The starting design is a 118-residue nanobody modelled against a tetracyclin repressor-like C-terminal domain-containing protein from Aeromicrobium.

Target sequence: MIDTAWDRLLDMIDHYADNPDRPVTVELEHTLAGLCVEAAREGSIDRELHMLATARWLSGLVAAHRVIRAMHPEVSPDDDLAVLRVIVTRWLHPARPGR

Starting nanobody: QVQLVESGGGLVQPGGSLRLSCAASGFNFERASMNWYRQVPGQGLEWVTSIFYHGFTLYADSVKGRFTVSRDNPKSTVSLQMNSLKPEDTGVYYCMARDRANGGRRHWGQGTQVTVSS

This is the structural model for those sequences.
């Protein structure tokens, strides 16, 4: 089993989605920024991204997911979280040449 | 078939200790985050603690320093050591697994009762 910064970043997203009463604060942004830097070093995140801005928008996406959950409680929480994870993955992964 | 079975609940005096266990089957436990929640009488479901597959732990402020979560991957169990118990810890404790190998779905146990009373 590999313990990566990317996996830790996804775990934090999952946690805040599961626990909407935990506030989305600048402390979360700083934690996410550190994870983004480490994930970029590991090759999981596009190194051309601005890591502080990326963390700010990640925190914003967590908050937006909560708004969506409130508007659409009939949709499965797990299905909506899966969509959030796809958005984050496609945004942050490095481009792949030659495809 | 996924199963989560909690055990170890009971009646204890204030200041006492209990150790809860959650036995998991039917999914890849080693890839799952494991979580404890509690249903306190007259309140909604409250997150208590999480332990991720890589061993990182998080605790609600109300239990920090008193509760310790641990996991035993070979035995597919997660445990919650609860010390210095208070009446406000009374409730039904649920184990929840987020199964990253199976679409990130959440699996819930049926709960075990913890009662802290004189």
């Amino acid at each position: 089993m590999i313990d990566t910064a990317w996996d830790r970043l996804l775990d934090m997203i999952d946690h805040y989605a599961d626990n909407p009463d935990r506030p989305v604060t600048v402390e979360l942004e700083h934690t996410l920024a550190g994870l983004c830097v480490e994930a970029a070093r590991e090759g999981s995140i596009d190194r051309e991204l601005h890591m502080l801005a990326t963390a700010r928008w990640l925190s914003g996406l967590v908050a937006a997911h909560r708004v969506i959950r409130a508007m659409h409680p009939e949709v499965s929480p797990d299905d909506d979280l899966a969509v959030l994870r796809v958005i984050v993955t496609r945004w942050l992964h490095p481009a792949r040449p030659g495809r | 078939q996924v199963q989560l079975v909690e055990s170890g609940g009971g009646l204890v005096q204030p200041g006492g200790s209990l150790r809860l266990s959650c036995a998991a089957s039917g999914f890849n436990f080693e890839r799952a985050s494991m979580n404890w929640y509690r249903q306190v009488p007259g309140q909604g479901l409250e997150w208590v603690t999480s332990i991720f597959y890589h061993g990182f732990t998080l605790y609600a402020d109300s239990v920090k320093g008193r509760f310790t979560v641990s996991r035993d991957n070979p035995k597919s169990t997660v445990s919650l050591q609860m010390n210095s118990l208070k009446p406000e810890d009374t409730g039904v404790y649920y184990c929840m697994a987020r199964d990253r190998a199976n679409g990130g779905r959440r699996h819930w146990g049926q709960g075990t009762q913890v009662t802290v009373s004189s």

All structures and effects described here come from computational prediction rather than measurement, and real binding may differ. Residues are numbered sequentially along each chain, not by an antibody scheme.

The nanobody sits against an aspartate-rich helical face. In CDR3, Arg98 forms salt bridges with target Asp18 and Asp78, Arg100 with Asp7 and Asp11, and Arg106 with Asp18. In CDR2, Phe52, Tyr53, His54 and Leu58 cover the target from Met1 to His15, while Arg31 of CDR1 touches Met1. Framework residues Tyr37 and Trp47 meet the loop bearing target Asn19 and Arg22.

Each variant is built from, and compared with, the best design so far, called the template.

## Variant 1: R98F

With R98F, the predicted affinity for the target falls sharply. The binder's Arg98 lies against target Asp14 and pairs with Asp18 and Asp78, but with phenylalanine there, no reliable binding arrangement emerges. An uncharged ring probably cannot satisfy these carboxylates. The starting design remains the template.

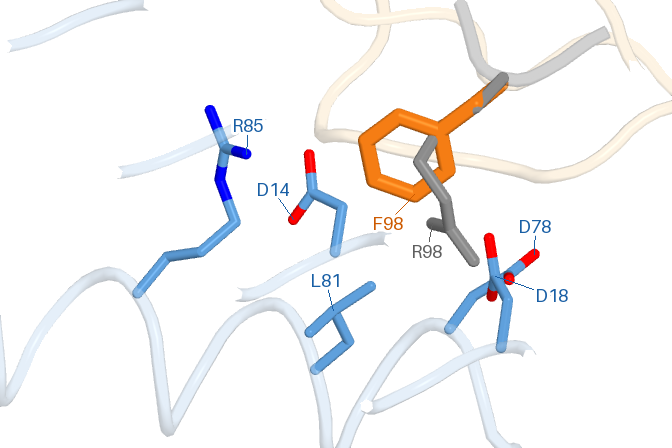
R98F near target Asp14, Asp18 and Asp78, with the old side chain in gray, the new one in orange and target residues in blue. Each close-up shows one of several predicted models, with close polar atoms joined by dashes; the text follows the consensus of the predictions, so the two can differ.

## Variant 2: R106K

In the R106K variant, the modelled interaction is roughly preserved. Lysine makes the same salt bridge to target Asp18 as arginine, suggesting that a positive charge on a long side chain suffices in this setting. The template keeps Arg106.

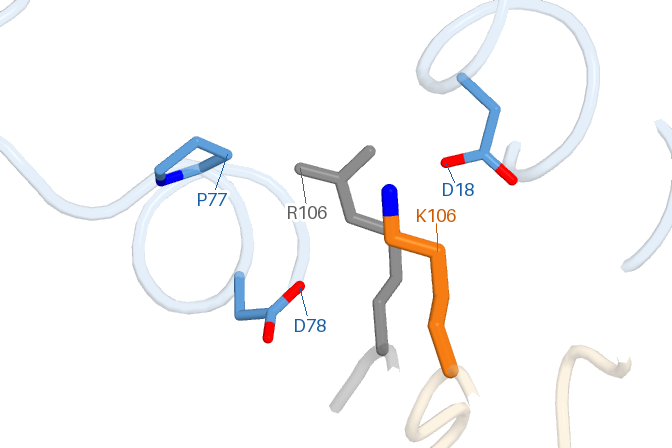
R106K beside target Asp18, Pro77 and Asp78.

## Variant 3: R98K and R106Y

The variant carrying R98K and R106Y is predicted to be a much weaker binder. Both of the original arginines pair with target Asp18, and the double mutant cannot be placed with confidence. Lysine keeps the charge but offers fewer hydrogen bonds, while tyrosine removes the charge altogether. Either or both could be responsible, and neither is kept.

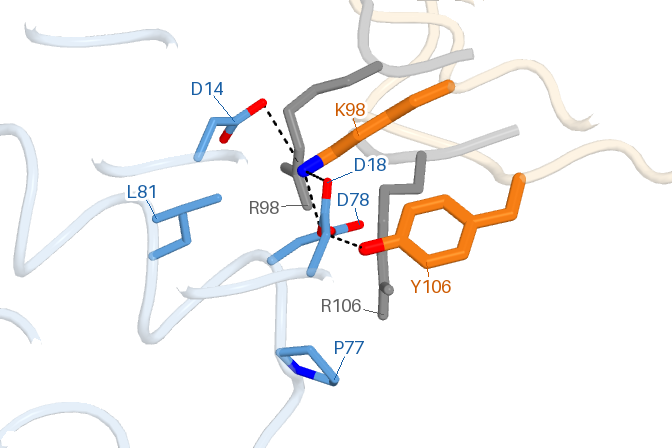
R98K and R106Y near target Asp14, Asp18 and Asp78.

## Variant 4: E30D and Y53S

After E30D and Y53S, the computed affinity is higher. Binder position 30 makes no lasting contact with the target as either glutamate or aspartate. At position 53, tyrosine rests on target Met1 and Asp7 and hydrogen-bonds to Asp7, whereas serine hydrogen-bonds to Asp3. A small polar side chain may fit better beside the target's N-terminus, but the two mutations' contributions cannot be separated. Both enter the template.

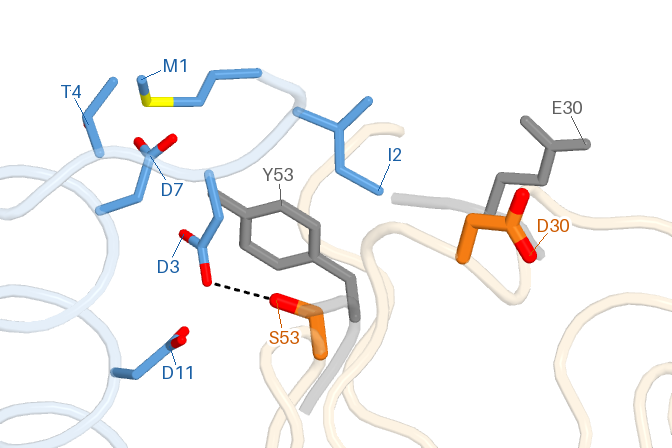
Y53S and E30D, shown with target Met1, Asp3 and Asp7.

## Variant 5: R98G

With R98G, the expected affinity drops steeply. Glycine has no side chain to reach target Asp14, Asp18 or Asp78, and the model finds no dependable pose. Since both a bulky ring and glycine fare badly here, the missing arginine contacts are a likelier cause than size. Arg98 stays.

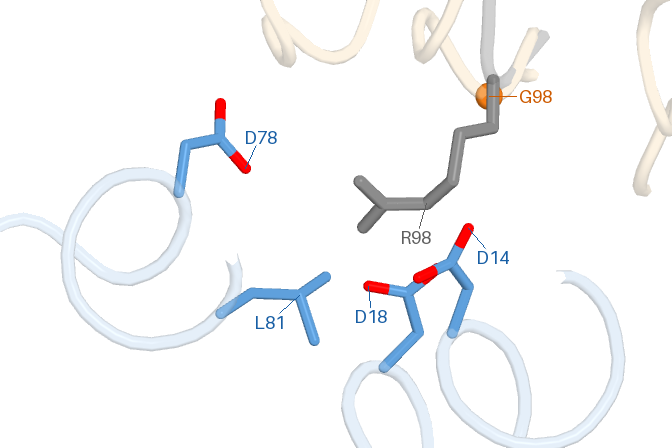
R98G laid onto the template's pose, near target Asp14, Asp18 and Asp78.

## Variant 6: L58G and R100L

In the variant with L58G and R100L, the predicted interaction is greatly weakened. In the template, Leu58 leans on target His15, and Arg100 forms salt bridges with Asp7 and Asp11. The mutations remove a packing side chain and a charge at once, and the binder's position becomes uncertain. The loss cannot be assigned to either alone, and both are discarded.

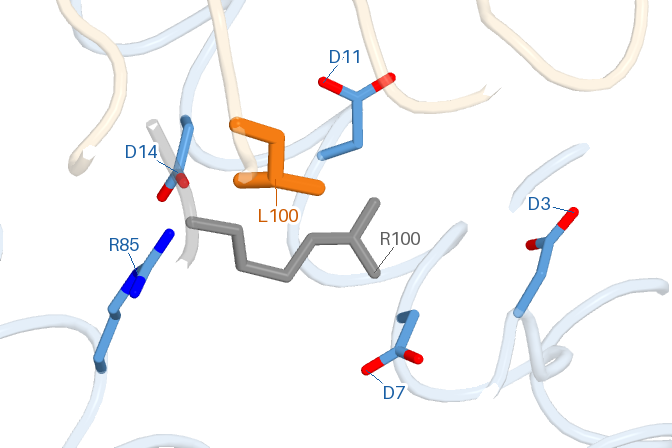
R100L near target Asp7, Asp11 and Asp14.

## Variant 7: L58I

The L58I variant is modelled as a weaker binder than the template. Isoleucine still touches target His15, but the binder's Phe52 loses its own contact with that residue. Branching closer to the backbone may disturb how these side chains fit around the histidine. Leu58 is retained.

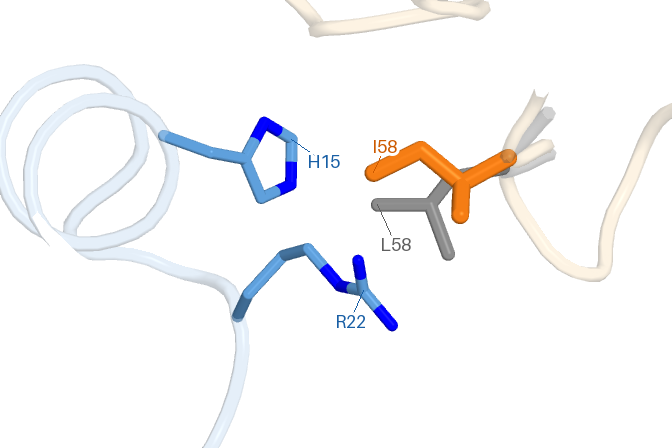
L58I beside target His15 and Arg22.

## Variant 8: R100M

After R100M, the predicted affinity is higher. Arginine's salt bridges to target Asp7 and Asp11 give way to methionine lying along Asp7, Leu10 and Asp11. Elsewhere, binder Ser33 gains hydrogen bonds to Asp11 and Phe56 meets target Met12, while His54 loses Asp3 and Arg106 loses Asp78.

Methionine's flexible, nonpolar chain plausibly suits the leucine and leaves Asp11 free for another partner. Even on an acidic surface, a salt bridge is not always the best option. Met100 joins the template.

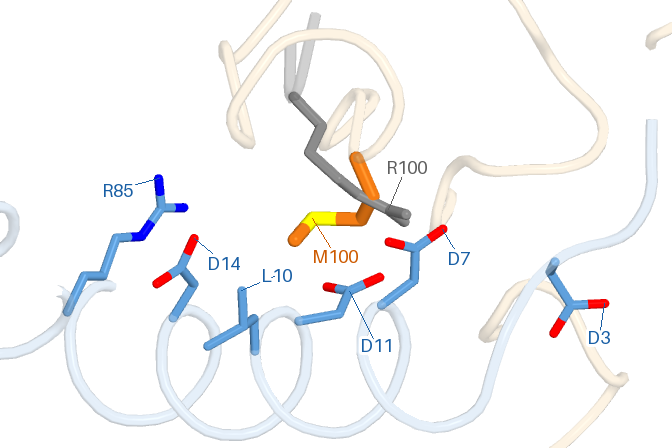
R100M against target Asp7, Leu10 and Asp11.

## Variant 9: F52Y

With F52Y, the computed affinity falls a long way. Phe52 contacts target Asp11, Met12 and His15, whereas tyrosine keeps only Asp11 and the whole binder shifts. New contacts form, including a salt bridge from Arg98 to target Asp78, but binder Arg31 loses Met1 and Asp7. The added hydroxyl may be hard to accommodate where the ring meets the helix. Phe52 stays.

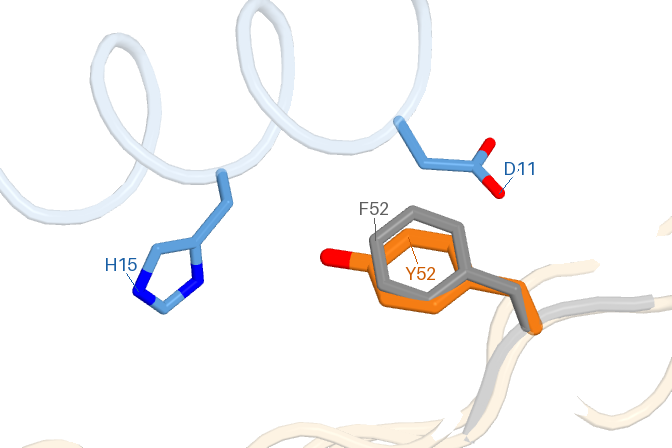
F52Y near target Asp11 and His15, with the template laid onto the variant's pose.

## Variant 10: S50P

In the S50P variant, the modelled interaction is severely weakened. The binder's Ser50 only grazes target His15, so lost contact hardly explains why no convincing pose is found. Proline restricts the backbone and lacks an amide hydrogen, which could distort the strand leading into CDR2. The template is unchanged.

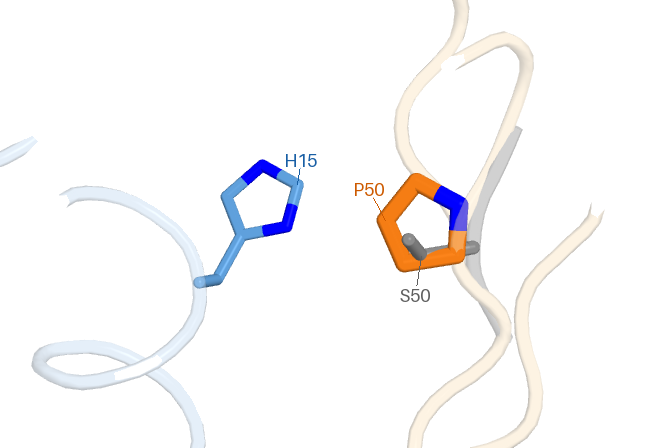
S50P laid onto the template's pose, beside target His15.

## Variant 11: R106K

Made from the present template, R106K is predicted to be a weaker binder. Arg106 now pairs with both target Asp14 and Asp18, while lysine reaches only Asp18. Binder Arg98 also loses contact with His15, and Ser33 loses a hydrogen bond to Asp11.

The same mutation was roughly neutral when Arg106 paired with Asp18 alone. Arginine's broad guanidinium group probably matters more once it spans neighbouring carboxylates, so a mutation's effect can change with the template. Arg106 is kept.

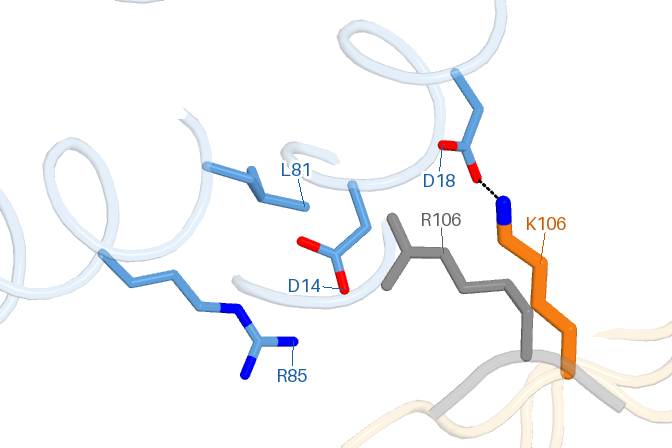
R106K near target Asp14, Asp18 and Arg85.

## Variant 12: G104R

After G104R, the expected affinity is higher. Glycine merely brushes target Asp14 and Arg85. Arginine forms salt bridges with Asp7, Asp11 and Asp14, hydrogen-bonds to the backbone of Asp7, and lies against Leu10 and Arg85. Binder Arg106 regains Asp78, although Ser33 loses its bonds to Asp11 and Arg31 its salt bridge to Asp7.

These aspartates line up on successive turns of the helix, and engaging them together appears to outweigh the nearby positive charge of target Arg85. Arg104 is carried forward.

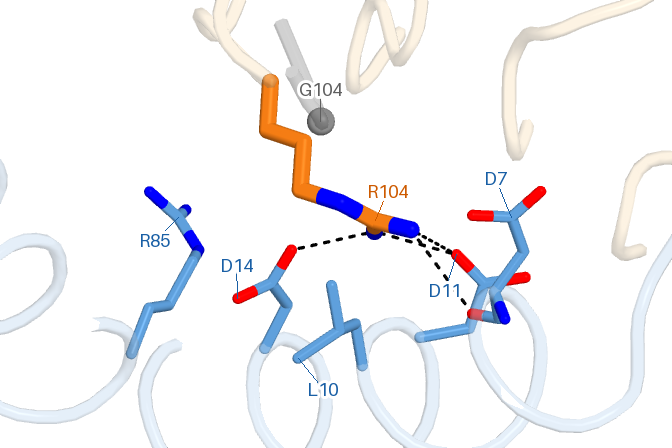
G104R among target Asp7, Leu10, Asp11, Asp14 and Arg85.

## Variant 13: F52Y

With F52Y on this template, the predicted affinity falls markedly. Phenylalanine touches target Asp11 and His15, but tyrosine again keeps only Asp11, and binder Tyr37 stops packing against Asn19. The same result on two templates suggests that the site has little tolerance for the hydroxyl. The mutation is dropped.

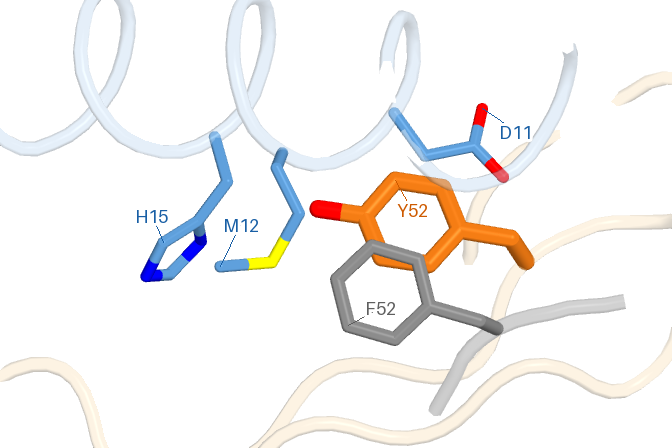
F52Y beside target Asp11, Met12 and His15.

## Variant 14: R104P

In the R104P variant, the computed interaction is much weakened. Proline touches only target Leu81, giving up the salt bridges to Asp7, Asp11 and Asp14. Binder Phe52 also loses His15, and Met100 loses Asp7. The missing charge is a likely cause, perhaps compounded by a stiffer CDR3. Arg104 remains.

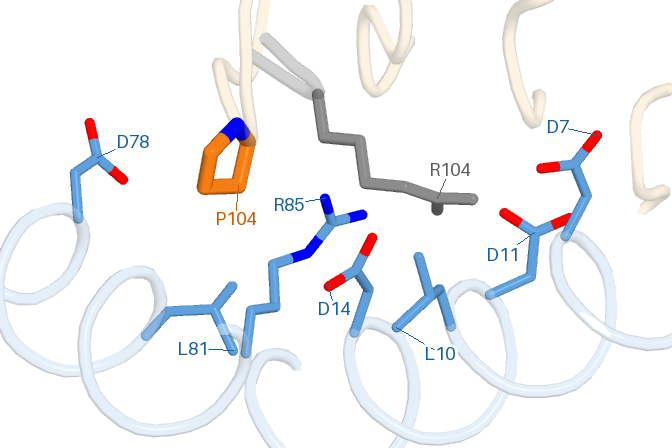
R104P near target Asp7, Asp11, Asp14 and Leu81.

## Variant 15: R106H

The R106H variant is expected to be a far weaker binder. Arg106 links target Asp18 and Asp78 in the template, whereas the histidine variant has no trustworthy placement. Shorter and mostly uncharged at neutral pH, histidine probably cannot replace those salt bridges. It is not adopted.

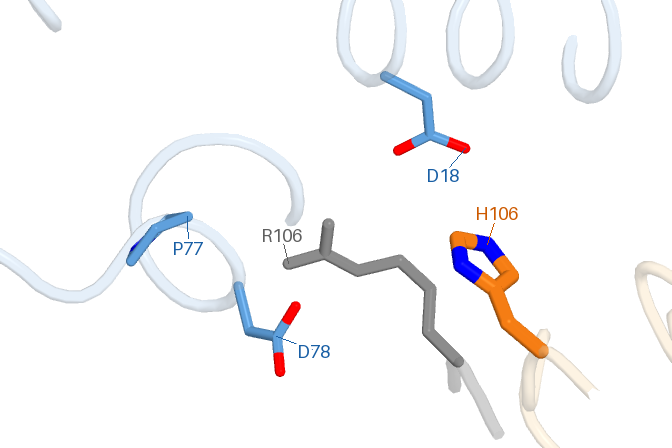
R106H near target Asp18, Pro77 and Asp78.

## Variant 16: R106A

After R106A, the predicted affinity is much lower. Alanine makes no persistent contact with the target, so this position's salt bridges to Asp18 and Asp78 disappear. A new contact between binder Leu58 and target Met12 evidently does not compensate. The template keeps Arg106.

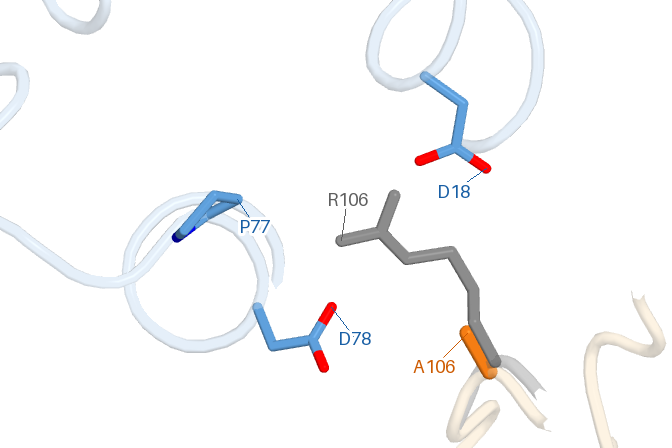
R106A near target Asp18, Pro77 and Asp78.

## What the predictions favor

The best design overall is variant 12, which carries E30D, Y53S, R100M and G104R. Its interface is modelled with confidence, and its predicted binding is far better than that of the starting design.

Final nanobody: QVQLVESGGGLVQPGGSLRLSCAASGFNFDRASMNWYRQVPGQGLEWVTSIFSHGFTLYADSVKGRFTVSRDNPKSTVSLQMNSLKPEDTGVYYCMARDMANGRRRHWGQGTQVTVSS

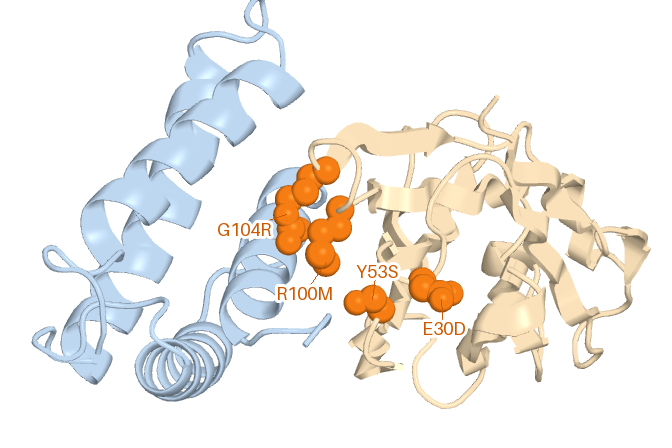
The final complex, with the target in pale blue, the binder in pale orange and side chains that differ from the start as orange spheres.

Above all, the predictions favor well-placed CDR3 arginines facing the target's aspartates. Arg104 engages Asp7, Asp11 and Asp14, Arg98 pairs with Asp18, and Arg106 links Asp18 to Asp78. Positive charge is not needed everywhere, since methionine outperforms arginine at binder position 100, beside target Asp7.

Around target His15, the models prefer the nonpolar shapes of binder Phe52 and Leu58. Serine suits position 53, at least together with Asp30. Binder Tyr37 and Trp47 contact target Asn19, and His54 contacts Asp3 and Arg8, but these positions are never varied, so their preferences are unknown.

The predictions argue against uncharged replacements at binder positions 98, 104 and 106, and against lysine at 106 where arginine spans neighbouring aspartates. They also disfavor tyrosine at 52, isoleucine at 58, and proline at 50 or 104.